# Editing an antibody Fv against a DUF951 protein

The target was a DUF951 domain-containing protein from a Chloroflexota bacterium. Its site combined a loop rich in proline and basic residues, a cysteine-bearing turn, hydrophobic strand residues and a positively charged helix.

Target sequence: MAVEFHLGERLTLRKPHPCGGVEWRVERLGADVGIRCLTCGHYLLTPRRKLERAAKSHLPPASVEGAS

Starting Fv: VH: QVHLVQSGSELKKPGASVKVSCKASGYPFTKLIIKWVRQAPGQGLEWMGWILADSGRSAYAQGFTGRFVFSLDTSVDTAFLEISSLKTEDTGIYYCATQKLPDEVDDDDDEGEIEVWGRGTLVTVSS VL: QSVLTQPPSASGTPGQSVNISCSGSSSNIGLRPVYWYQQLPGTAPKLLIYRDDKRQSGVPDRFSGSKSDTSASLAISGLRSEDEADYYCATSDTSSPVMLFGGGTKLTVL

Binder residues carry HC (heavy chain) or LC (light chain), target residues have no prefix, and numbering is sequential along each chain. All structures and binding effects here were inferred by computation, not observed.

At the start, the long, acidic CDR-H3 reached from the K15–P18 loop to the helix at K50. CDR-H2 lay against C19 and C40, and the light chain met P16 and V22. Each step edited the incumbent, the best design so far.

## Step 1: HC P102->W

When it came to HC P102->W, predicted binding got better. In CDR-H3, the proline had touched only H17 and P18. Tryptophan also reached L13, K15, P16, W24 and L44, and its backbone hydrogen-bonded to H42. The large ring probably filled a hydrophobic hollow between loop and strands, outweighing contacts lost nearby. This design became the incumbent.

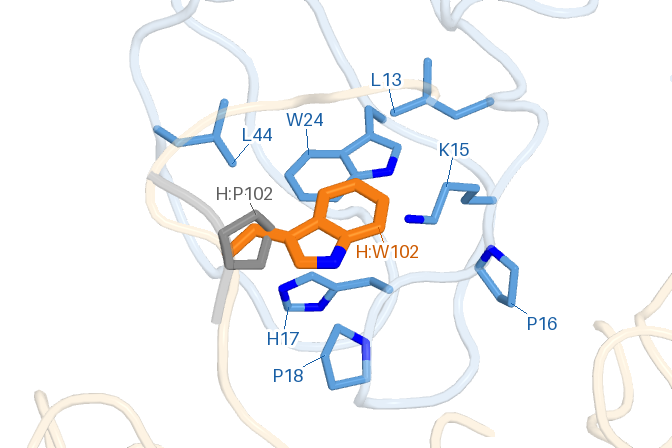
HC P102->W, with the old side chain gray, the new one orange, and target residues including L13, P18, W24 and L44 blue. The close-ups each come from a single predicted structure, whose polar contacts are dashed; only those that persist from model to model count as bonds in the text.

## Step 2: HC D110->L

With HC D110->L, predicted binding weakened. This CDR-H3 aspartate had formed a salt bridge with K15, which leucine cannot do. The variant could not be placed reliably, so that explanation remained tentative. The aspartate stayed.

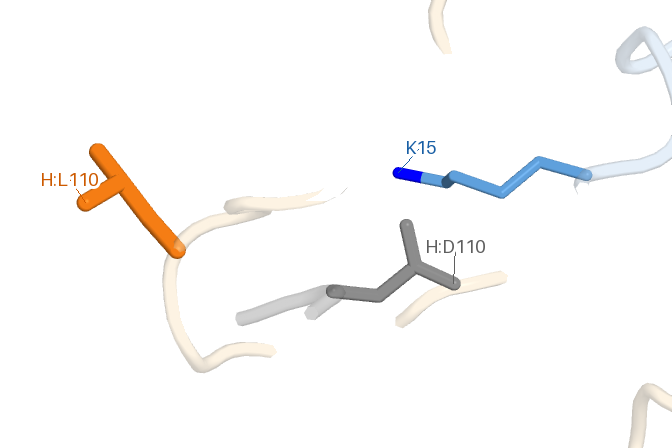
HC D110->L near target K15, overlaid on the earlier pose.

## Step 3: LC R51->F

The short version for LC R51->F: likely no change in predicted binding. Both side chains rested against K15 and P16 from CDR-L2, suggesting that this contact did not need a positive charge. The incumbent stood.

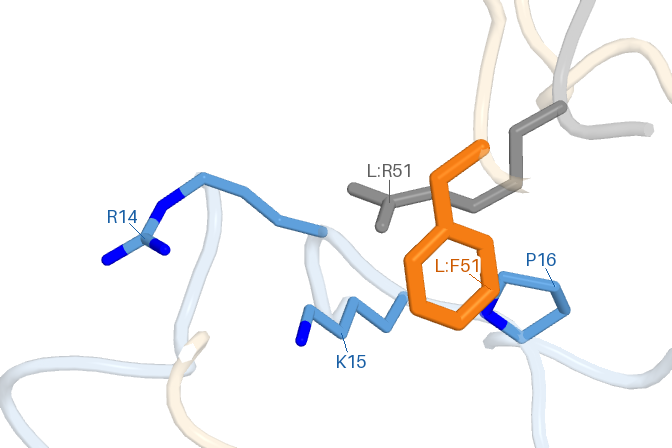
LC R51->F beside target R14, K15 and P16.

## Step 4: HC R57->K, HC Q99->Y and LC T94->H

For these edits together, computed binding was lower. HC R57 had hydrogen-bonded to the C40 backbone, HC Q99 had lain against P18, and LC T94 had made no lasting contact. No dependable model of the complex emerged, and no single edit could be blamed. All were dropped.

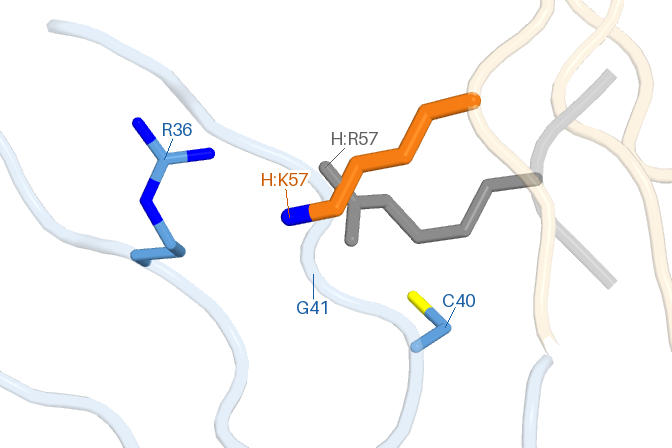
HC R57->K with target R36, C40 and G41.

## Step 5: HC D103->V, HC D107->E and LC R51->E

When it came to this trio, predicted binding stayed about where it was. HC V103 grazed L44 and L45 as the aspartate had, and LC E51 kept the packing on K15 and P16. HC E107 traded contact with A54 for a salt bridge to R53, while K15 switched partners from HC D110 to HC D109. The rearranged charge pairs brought no evident net gain, and none of the edits was kept.

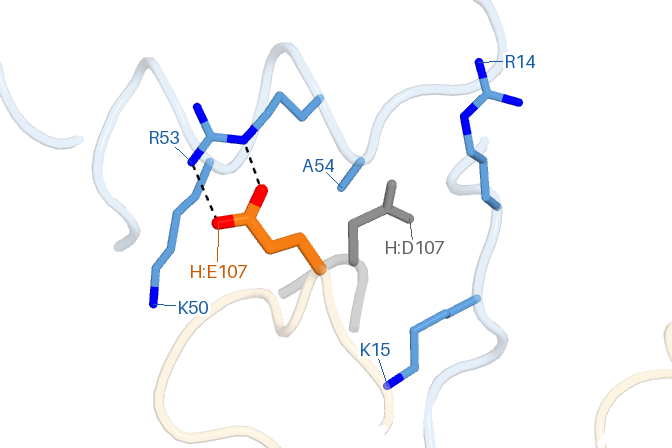
HC D107->E with target K15, K50, R53 and A54.

## Step 6: LC R32->V

With LC R32->V, predicted binding improved greatly. Both residues touched V22 from CDR-L1, so the visible differences lay elsewhere. The LC L31 backbone gained a hydrogen bond to K56, HC D108 paired with R53, and HC E113 met K15, although K15 lost its bonds to HC D106 and HC D108. Removing a long cation near a basic surface plausibly let the loops settle better. This became the incumbent.

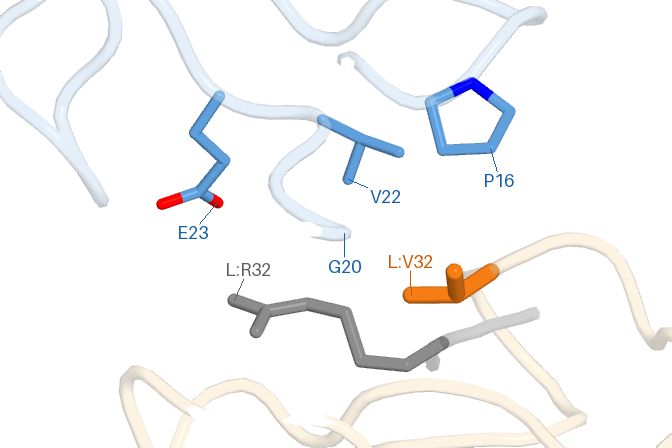
LC R32->V among target P16, G20, V22 and E23.

## Step 7: LC S92->D

In short, LC S92->D was predicted to bind worse. In the incumbent, this CDR-L3 serine hydrogen-bonded to the G20 backbone. Aspartate stayed against G20 without that bond, perhaps because a carboxylate cannot donate one as a hydroxyl can. CDR-L1 also lost its hold on K56 and V22. Serine was retained.

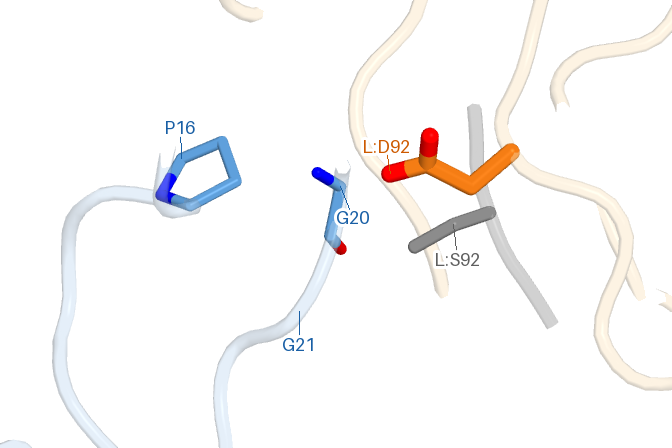
LC S92->D beside target P16, G20 and G21.

## Step 8: HC G112->R

For HC G112->R, modelled binding was steady. Neither residue engaged the target consistently from this part of CDR-H3. Elsewhere, a salt bridge to K15 appeared as one to R53 vanished, possibly an even exchange. The edit was set aside.

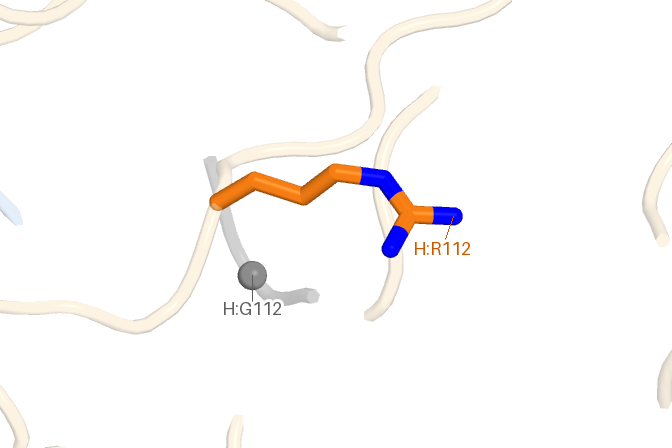
HC G112->R, with the old binder overlaid on the new pose and no target residue near enough to draw.

## Step 9: LC Y35->S

As for LC Y35->S, predicted binding remained much the same. The CDR-L1 tyrosine had leaned on P16, and the small serine lost that contact. Either the ring contributed little, or renewed bonds from HC D106 and HC D108 to K15 compensated. The incumbent kept its tyrosine.

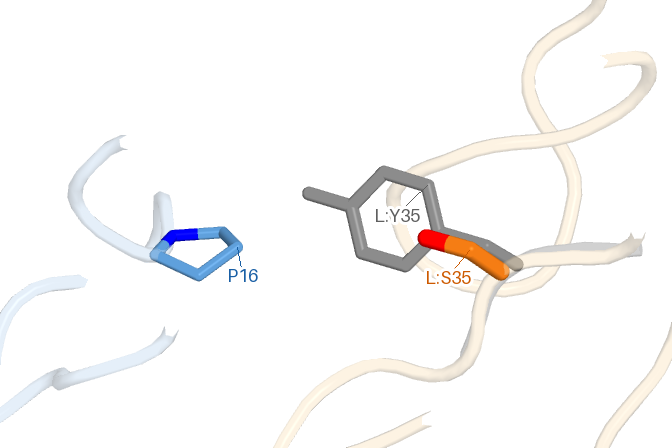
LC Y35->S next to target P16.

## Step 10: LC M99->V

With LC M99->V, computed binding weakened. Methionine had extended from CDR-L3 to G20, whereas valine found no stable partner. A glycine offers only backbone to pack against, and the shorter, branched side chain probably could not reach it. The edit was discarded.

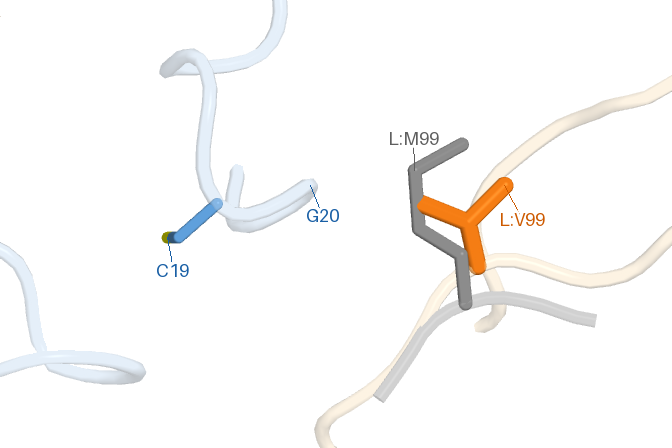
LC M99->V near target C19 and G20.

## Step 11: HC R57->E

The short version for HC R57->E: worse expected binding. The CDR-H2 arginine had packed against C40 and hydrogen-bonded to its backbone, while glutamate only brushed it. Despite the target's many basic residues, this turn appeared to favor a hydrogen-bond donor over an acid. Arginine stayed.

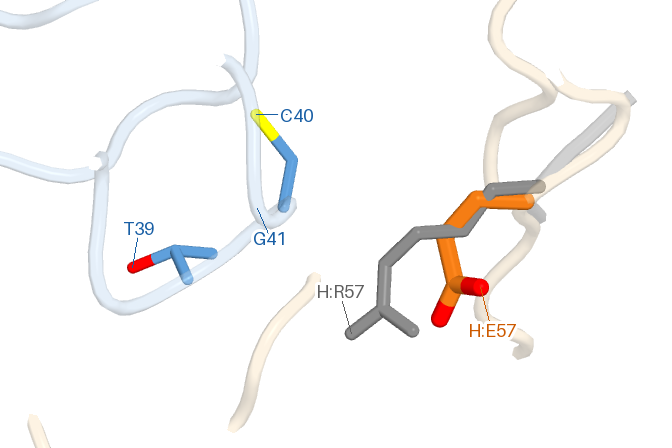
HC R57->E at target T39, C40 and G41.

## Step 12: HC W50->Y

For HC W50->Y, predicted binding was lower. Tyrosine preserved the tryptophan's contact with C40, added C19 and hydrogen-bonded to the T39 backbone. However, its CDR-H2 neighbor HC R57 lost its bond to C40 and sat near the like-charged R36. The local gain may have cost more in its surroundings, and the edit was not kept.

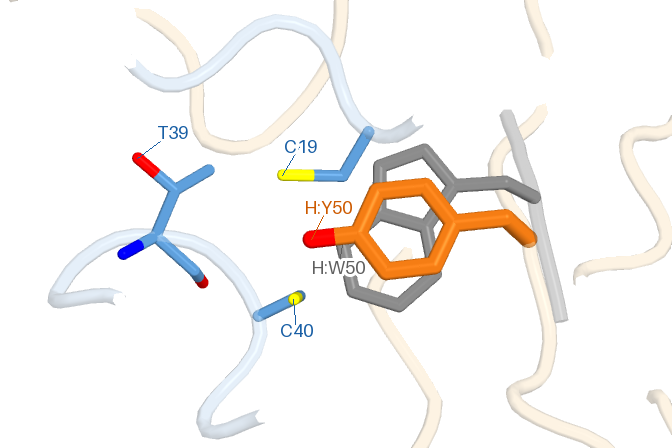
HC W50->Y against target C19, T39 and C40.

## Step 13: HC Q99->V, HC V105->Q and LC P33->Y

When it came to this combination, predicted binding got far worse. HC Q99 had contacted P18, and LC P33 had contacted P16. HC V105 had nestled against L13 and T46, its backbone hydrogen-bonded to T46. A polar glutamine might suit that largely nonpolar spot poorly, but the variant had no trustworthy placement and the effects could not be separated. The incumbent stood.

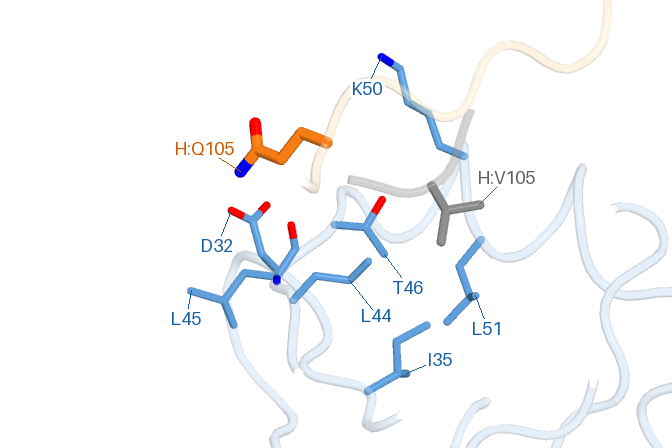
HC V105->Q, overlaid on the earlier pose, with target residues including I35, L44, T46 and L51.

## Step 14: HC E104->Q

With HC E104->Q, modelled binding held steady. Glutamine maintained this CDR-H3 position's packing on T46 but gave up the salt bridge to K50. That pair apparently added little, as is common for charges exposed to water. The edit was not carried forward.

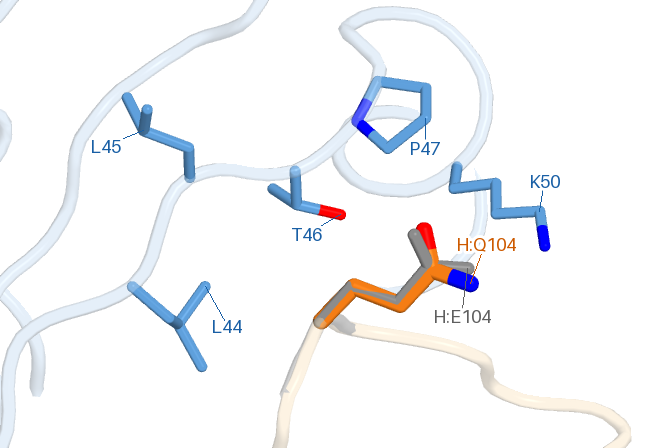
HC E104->Q near target T46, P47 and K50.

## Step 15: HC D107->V, HC G112->S and LC P33->Y

In brief, these edits were predicted to improve binding. HC V107 still touched A54, offering a nonpolar partner for its methyl group. HC S112 hydrogen-bonded to K15, where glycine had made no stable contact. LC Y33 exchanged packing on P16 for R14 and K15 and formed a main-chain hydrogen bond with the R14 backbone, possibly through the amide hydrogen that proline lacks.

No edit could take sole credit, particularly as LC P33->Y had also been part of step 13. All three entered the incumbent.

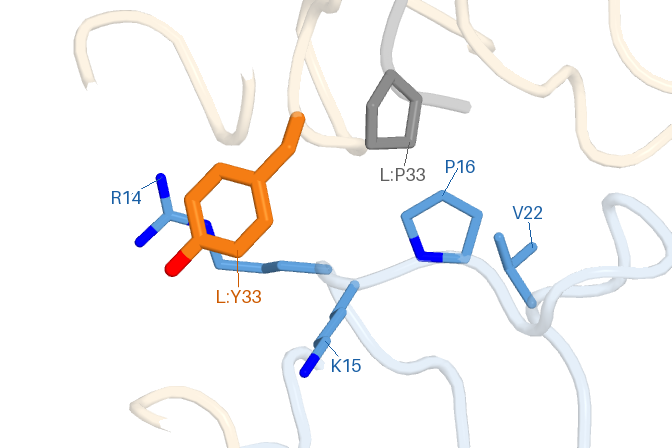
LC P33->Y alongside target R14, K15, P16 and V22.

## Step 16: HC D109->Y

For HC D109->Y, computed binding was lower. The CDR-H3 aspartate had only skimmed K15, and tyrosine made no persistent contact, so direct packing explained little. The cost may have come from removing a negative charge near K15 or from the accompanying loss of the HC S112 hydrogen bond. The edit was dropped.

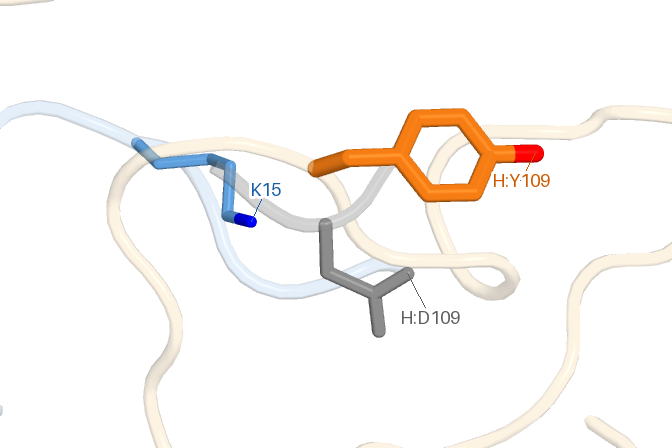
HC D109->Y near target K15.

## The resulting design

The best design overall came from step 15 and carried HC P102->W, HC D107->V, HC G112->S, LC R32->V and LC P33->Y. It was predicted to bind far better than the start, with a confidently modelled interface.

Final Fv: VH: QVHLVQSGSELKKPGASVKVSCKASGYPFTKLIIKWVRQAPGQGLEWMGWILADSGRSAYAQGFTGRFVFSLDTSVDTAFLEISSLKTEDTGIYYCATQKLWDEVDVDDDESEIEVWGRGTLVTVSS VL: QSVLTQPPSASGTPGQSVNISCSGSSSNIGLVYVYWYQQLPGTAPKLLIYRDDKRQSGVPDRFSGSKSDTSASLAISGLRSEDEADYYCATSDTSSPVMLFGGGTKLTVL

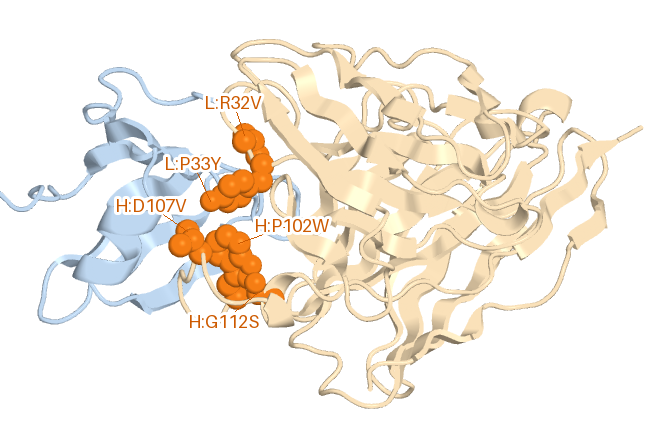
The whole final complex, with the target pale blue, the binder pale orange and side chains that differ from the start as orange spheres.

## What this target wants from a binder

The predictions favored a large aromatic at HC 102, between the K15–P18 loop and W24 and L44, with the nonpolar HC V105 against L13 and T46. They strongly preferred a compact, uncharged valine to arginine at LC 32. Valine at HC 107, serine at HC 112 and tyrosine at LC 33 were favored as a set.

Much of the modelled recognition involved target backbone. Around C19 and C40, the favored partners were tryptophan at HC 50 and the long hydrogen-bond donor HC R57. At G20, they were the small hydroxyl of LC S92 and the long, flexible LC M99.

The predictions argued against acids at HC 57 or LC 92, smaller side chains at HC 50 or LC 99, and bulky uncharged replacements for HC D109 or HC D110 near K15. They were more tolerant of the changes tried at HC 104, LC 35 and LC 51. Even on this basic surface, the predicted value of a negative charge depended on where it sat.